# Nanobody substitutions against an N-acetyltransferase domain-containing protein

The target is an N-acetyltransferase domain-containing protein: MTEYKDSLAESFKAGVTTVRNDKFHRYELHVDGELAVISQFLDKPGHIDFIHTETKPQFNGQGLAKVLAHFALDDVVASGKRIIPHCPYIAAYLKKHEGYEQDVDWPAEMPVGEPDNE

The starting nanobody, numbered sequentially along its chain, is: QVQLQESGGGLVQAGGSLRLSCKASGITLSDYSMTWYRQAPGKERELVALIFTDGRIFTVDSVKGRFTISRDNVQNTVYLEMNNLKPEDTAVYYCNALDRLTFENYWGQGTQVTVSS

Computed backbone of the complex, before any changes:
Amino acid sequence: MTEYKDSLAESFKAGVTTVRNDKFHRYELHVDGELAVISQFLDKPGHIDFIHTETKPQFNGQGLAKVLAHFALDDVVASGKRIIPHCPYIAAYLKKHEGYEQDVDWPAEMPVGEPDNE
Amino acid sequence: QVQLQESGGGLVQAGGSLRLSCKASGITLSDYSMTWYRQAPGKERELVALIFTDGRIFTVDSVKGRFTISRDNVQNTVYLEMNNLKPEDTAVYYCNALDRLTFENYWGQGTQVTVSS
């Protein structure tokens, strides 16, 4: 289990954990043991294809989805795989945060809709 | 009580087709993300295809172009059309419903698909 620790994660340090759940094909963020954010993916040869990110309503507005996105994208890159951002949230995150440009294969059909709020 | 019931499985020759159904009761399918999983003997359960509440569809590369997920909200049923079946598609196929607001999951009992040459 990998825990995320930087300046943003330090404001949530107590009780926030991040983990990859291969049984359900998703990355998860837990707050005090409660599952609060998920990022779902398809595990492809050479790629992790992010397809959906969701935050439970009671956890909205706390920046938690951004924390999970950072953990998940770092985990994918560390595993030697490339990122496909079909998920609108992950796509928006990648457009706003530099550092992953060499690791992303943008889909031919860009995701539609608004990113989940976080 | 939420229940998902898969049907449409069976024995089929390679190159053949099957249509799986997942009928729901106790929930309104249009409010849920719906996923087909499969599990072959001795292997881990794997995701096959998924349809979100907004109609976005995703399929794994190994079945893309051969399998199609769809949803009929009037019949409260999710389908998996399987064409050009291969022996490697042999598995128990499971329907899963995920509440996107609470993250609760519901599973069906599974339906066996066996593809022979």

Every structure and every effect on binding described here is a computational prediction, not a measurement.

## Step 1

Q: Relative to the starting design, our initial reference, would R to D at position 56, F to P at 58, L to I at 98 and L to T at 101 be expected to raise or lower binding?

A: Lower it sharply, most likely. In the reference, CDR2 residue R56 hydrogen-bonds to the target's H52 and I51 backbone, while F58 rests against target I51 and H86. In CDR3, L98 is peripheral and L101 meets target P57. The variant has no reliable pose, so the loss of the CDR2 contacts is only a plausible cause.

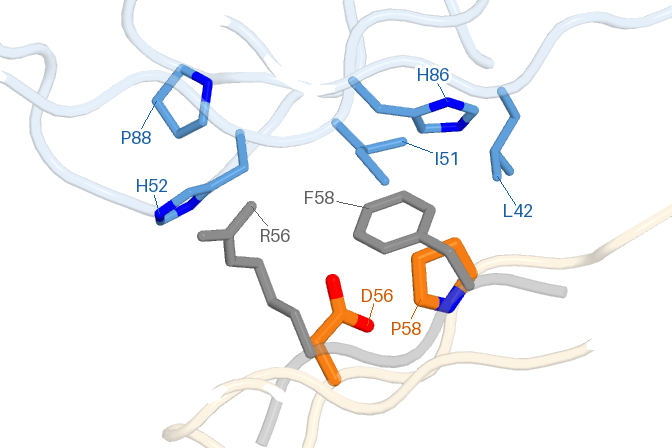
R to D at 56 and F to P at 58, with old side chains gray, new ones orange, and target residues including I51, H52 and H86 blue. Dashes in these pictures mark polar contacts in a single prediction; the text follows the consensus of the predictions, so the two can differ.

## Step 2

Q: Is a variant with F to A at position 52, R to K at 56, L to I at 98 and R to L at 100 predicted to bind less well than the reference?

A: Yes, far less well. Alanine removes a ring lying against target I51 and H52, and leucine cannot reproduce R100's hydrogen bond to target H52 or salt bridge with target E54. Again the binder cannot be placed confidently, and no single substitution can be blamed.

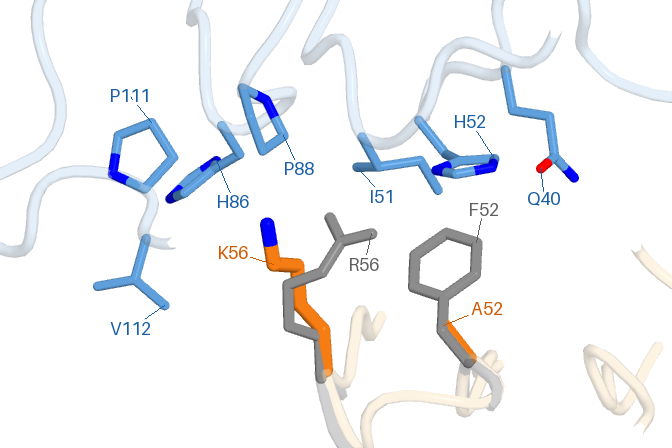
R to K at 56 and F to A at 52, overlaid on the earlier pose near target Q40, I51 and H52.

## Step 3

Q: What verdict do the predictions give F to P at position 52 with N to Q at 105?

A: Favourable; predicted binding goes up, and both carry into the new reference. P52 keeps the contact with target H52 but not I51. Q105, in CDR3, leaves target F24 and only grazes R26. The binder shifts so that its L47, L50 and R56 gain contacts with target I51, H52 and P88 respectively, while some framework contacts lapse. The smaller proline may let CDR2 settle better, though neither substitution is tested alone.

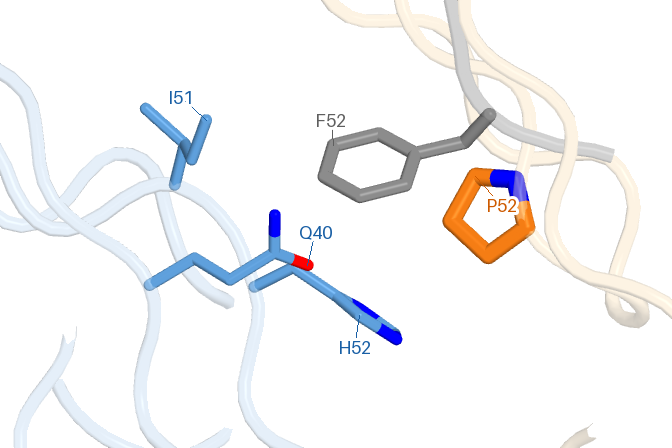
F to P at 52, beside target Q40, I51 and H52.

## Step 4

Q: What does L to F at position 101 do to predicted binding?

A: It strengthens it, and F101 joins the reference. Both side chains lie against target P57, but an aromatic face may suit the proline ring better. Elsewhere, target E54 trades its salt bridge with binder R100 for a hydrogen bond with binder S33.

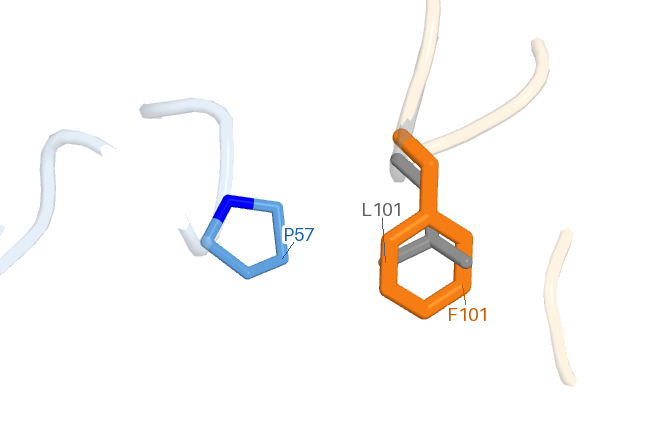
L to F at 101, beside target P57.

## Step 5

Q: Would F to W at position 103 with Q to F at 105 be expected to raise or lower binding?

A: Lower it greatly, most likely. The reference's F103 covers a broad target patch: the strand from L35 to I38, plus E54, T55 and K56. Q105 only brushes target F24 and R26. Two bulkier side chains may crowd CDR3, but without a dependable pose the cause stays open.

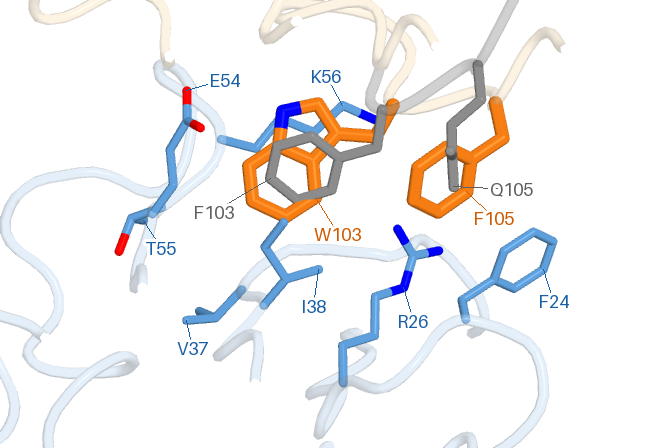
F to W at 103 and Q to F at 105, with target F24, R26, V37, I38 and E54 to K56.

## Step 6

Q: Is the variant with I to T at position 57 predicted to bind less well than the reference?

A: No, about as well, and the reference keeps I57. Neither side chain at this CDR2 position touches the target consistently. Nearby contacts reshuffle, with binder S33 switching from target E54 to Q40, to no evident net effect.

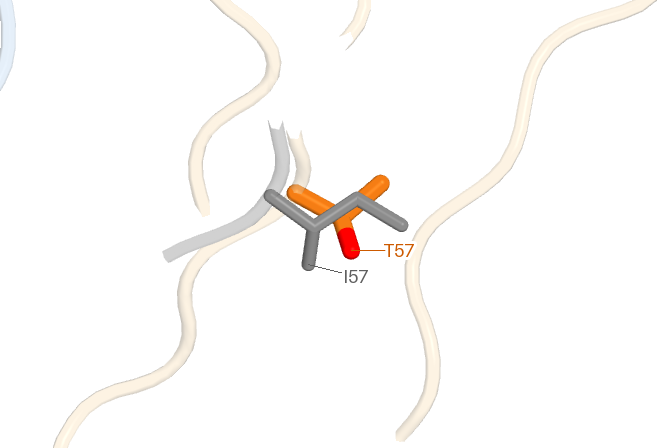
I to T at 57, with the old binder overlaid on the new pose and no target residue close enough to draw.

## Step 7

Q: How do the predictions judge P to F at position 52 with F to L at 103?

A: Very unfavourably; predicted binding drops steeply. F52 still touches target H52, but the binder moves and two gains of step 3 disappear, L50 against target H52 and R56 against target P88. L103 gains a backbone hydrogen bond to target R26 yet misses A36 and T55. Thinner coverage of that patch and the reversal at 52 may both contribute.

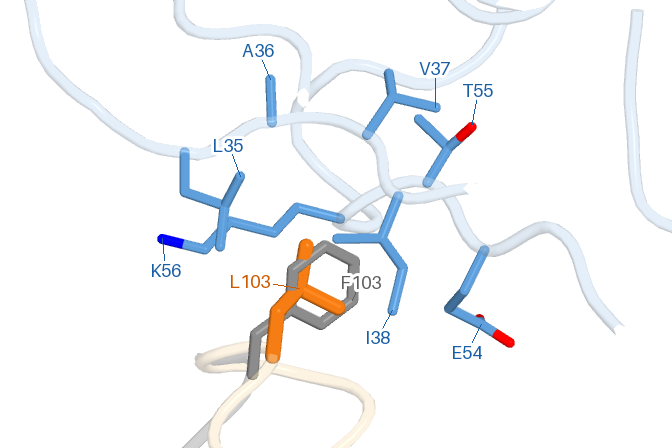
F to L at 103, against target L35 to I38 and E54 to K56.

## Step 8

Q: What are L to A at position 98 and R to P at 100 expected to do to binding?

A: They are expected to weaken it greatly. Both original residues touch the target only lightly. A98 loses steady contact, P100 just skims target E54, and the pose moves, breaking binder S33's hydrogen bond to E54. Such small losses hardly explain the drop; proline's restricted backbone may distort CDR3.

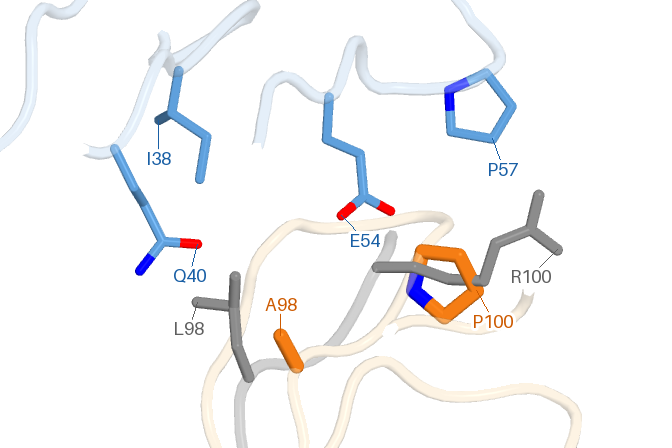
R to P at 100 and L to A at 98, near target I38, Q40, E54 and P57.

## Step 9

Q: Would L to K at position 50 with L to Y at 98 be expected to raise or lower binding?

A: Lower it by a wide margin, most likely. L50 in CDR2 nestles against target I51 and H52, where burying a lysine's charge could be costly. Tyrosine also adds bulk at 98, near target I38 and E54. No trustworthy pose emerges to distinguish these explanations.

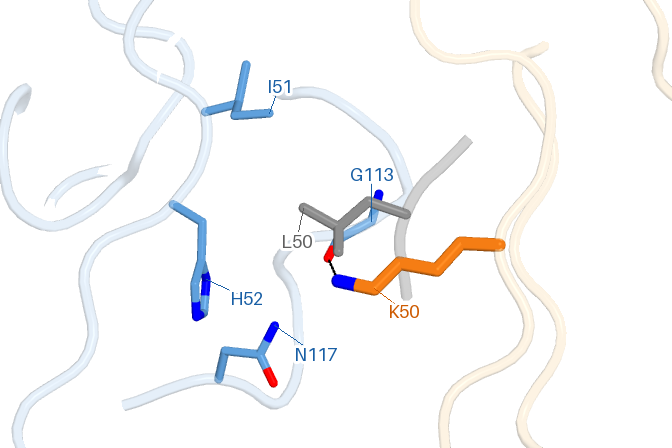
L to K at 50, near target I51, H52, G113 and N117.

## Step 10

Q: Is a variant with R to M at position 56 and F to S at 103 predicted to bind less well than the reference?

A: Yes, much less well. M56 keeps the contact with target P88 but loses the hydrogen bonds to I51 and H52. In a shifted pose, S103 leaves the L35 to I38 patch, touching target F24 and hydrogen-bonding to R26 instead. Binder F101 moves from target P57 to L35, but covers little of the vacated surface, which probably matters.

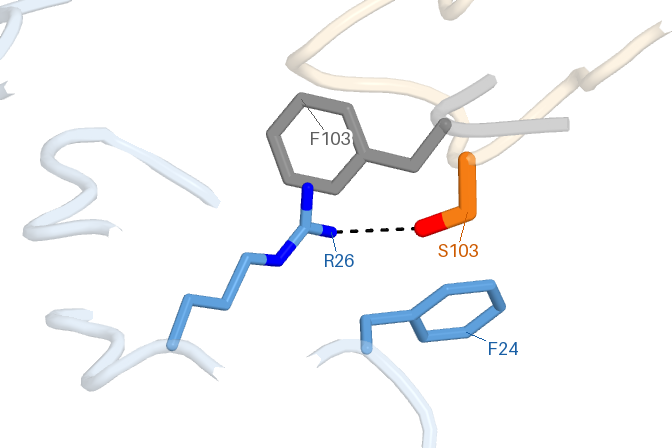
F to S at 103, with the old binder overlaid on the new pose beside target F24 and R26.

## Step 11

Q: What is the predicted verdict on F to E at position 103?

A: Strongly unfavourable; modelled binding goes down, this time from a lone substitution. The binder shifts, and E103 touches target F24 and hydrogen-bonds to N21, close to the like-charged E28. The likely costs are that repulsion and the loss of the ring on the L35 to I38 patch with nothing replacing it.

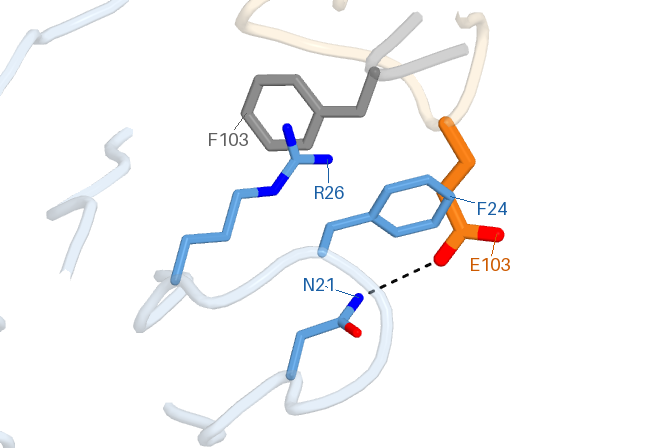
F to E at 103, with the old binder overlaid on the new pose near target N21, F24 and R26.

## Step 12

Q: What do R to D at position 56, R to N at 100, F to W at 101 and F to N at 103 do to predicted binding?

A: They strengthen it, and all four enter the reference. In a new pose, W101 leaves target P57 and takes over F103's whole patch, L35 to I38 and E54 to K56. N103 touches target F24 and hydrogen-bonds to R26. N100, replacing a loosely engaged arginine, lies against target I38 and hydrogen-bonds to R26 through both backbone and side chain.

D56 gives up the hydrogen bonds to target I51 and H52, while binder D61 gains one to target H86. No substitution earns the credit alone, but a polar residue at 103 seems workable once another ring fills the patch.

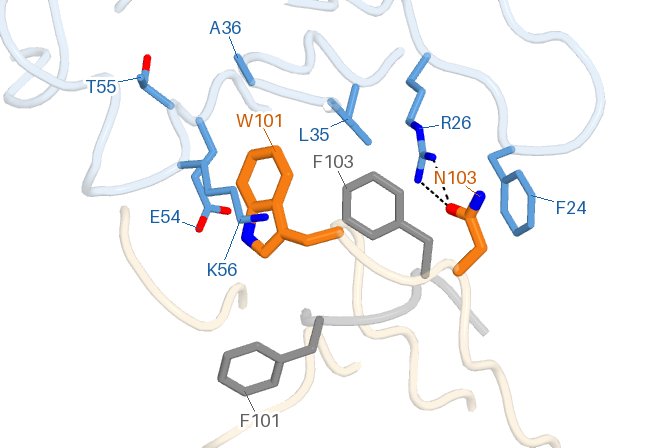
F to N at 103 and F to W at 101, with the old binder overlaid on the new pose near target F24, R26, L35, A36 and E54 to K56.

## Step 13

Q: Would T to N at position 53 be expected to raise or lower binding?

A: Neither; it would likely leave binding about the same, and T53 stays. This CDR2 threonine hydrogen-bonds to target E54, which asparagine merely grazes, so that bond appears dispensable.

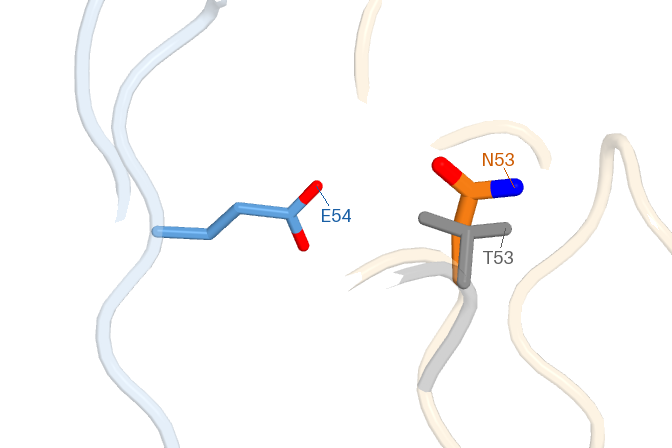
T to N at 53, beside target E54.

## Step 14

Q: Is a variant with L to S at position 50, T to N at 53, L to I at 98 and N to E at 100 predicted to bind less well than the reference?

A: Yes, far less well. S50 and I98 lose the leucines' contacts with target I51 and F24 respectively, and N53 drops the bond to target E54. E100 swaps a side-chain hydrogen bond to target R26 for one to H52, and brings negative charge near E54. The change at 53 is neutral alone, so suspicion falls on the other three.

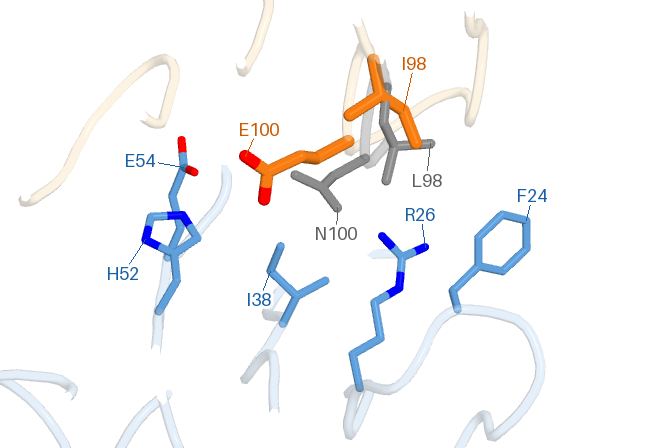
N to E at 100 and L to I at 98, among target F24, R26, I38, H52 and E54.

## Step 15

Q: What verdict do the predictions give N to E at position 100 by itself?

A: Very unfavourable; predicted binding falls steeply. E100 retains the backbone hydrogen bond to target R26 and the contact with I38, but loses the side-chain bond to R26 and sits near the acidic E54. That lost bond and the repulsion are the probable causes, and this substitution could suffice to explain step 14.

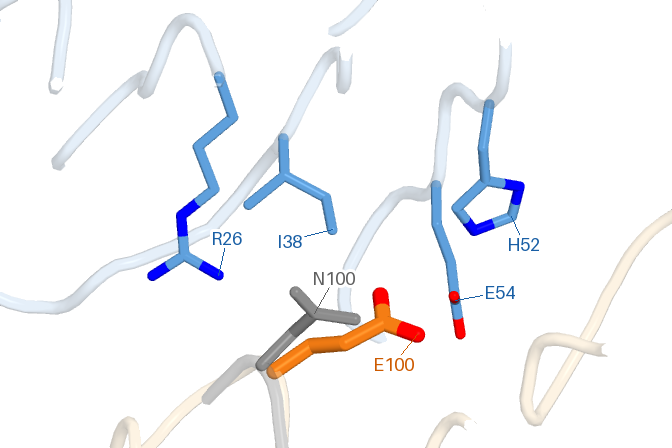
N to E at 100, with target R26, I38, H52 and E54.

## Step 16

Q: What do D to R at position 56 and N to R at 100 do to predicted binding?

A: They weaken it, and the reference stands. In this pose R56 only skims the target and does not regain its old hydrogen bonds. R100 forms a salt bridge with target E54 but, like glutamate, lacks asparagine's side-chain bond to R26. That bond may be worth more than the charge pairing, although position 56 could share the blame.

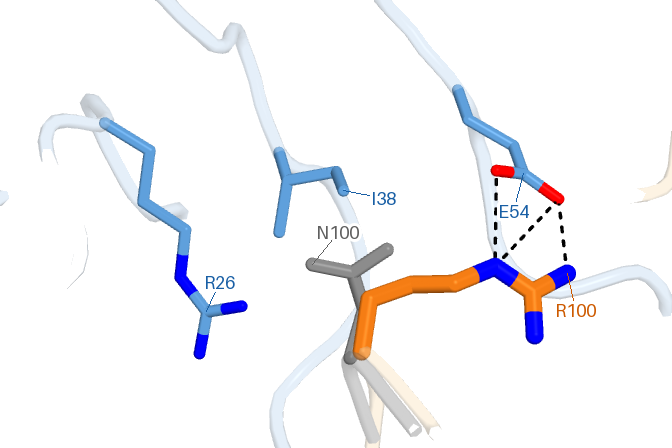
N to R at 100, with target R26, I38 and E54.

## The resulting design

The best design is the reference from step 12, with a confidently modelled interface and far better predicted binding than the start. It carries P52, D56, N100, W101, N103 and Q105: QVQLQESGGGLVQAGGSLRLSCKASGITLSDYSMTWYRQAPGKERELVALIPTDGDIFTVDSVKGRFTISRDNVQNTVYLEMNNLKPEDTAVYYCNALDNWTNEQYWGQGTQVTVSS

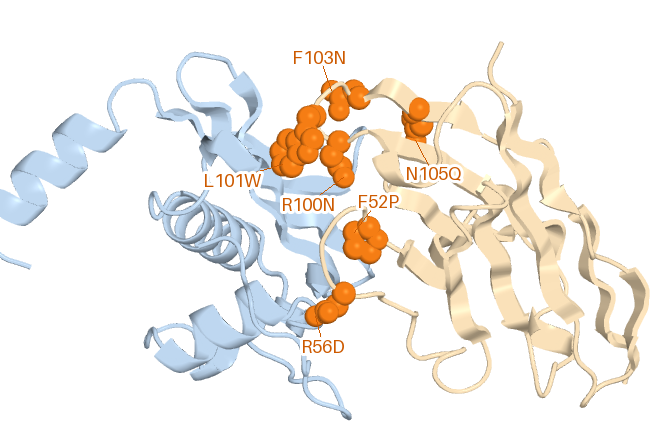
The whole final complex, with the target pale blue, the binder pale orange and side chains that differ from the start as orange spheres.

## What this target wants from a binder

Above all, the predictions favor a large aromatic side chain on the target patch formed by L35 to I38 and E54 to K56. Binder F103 supplies it at first and W101 in the final design. Beside it, they favor neutral hydrogen-bonding residues, N100 and N103, facing target R26, with binder L98 against target F24.

On the CDR2 side, the favored designs keep nonpolar contacts: binder L50 on target I51, P52 on H52, and F58 on L42, I51 and H86. These positions are only ever changed alongside others, so their individual worth is uncertain. The framework adds L47 against target L42, a hydrogen bond from D61 to target H86 and a salt bridge from K64 to target E109. Binder positions 53 and 57 each tolerate the one substitution tried.

The predictions disfavor leaving the aromatic patch uncovered, and placing glutamate at binder position 100 or 103, near target E54 or E28. Charge alone is an incomplete guide, however: the final design tolerates its own D54 near target E54, and a variant with a salt bridge to that residue still has weaker predicted binding.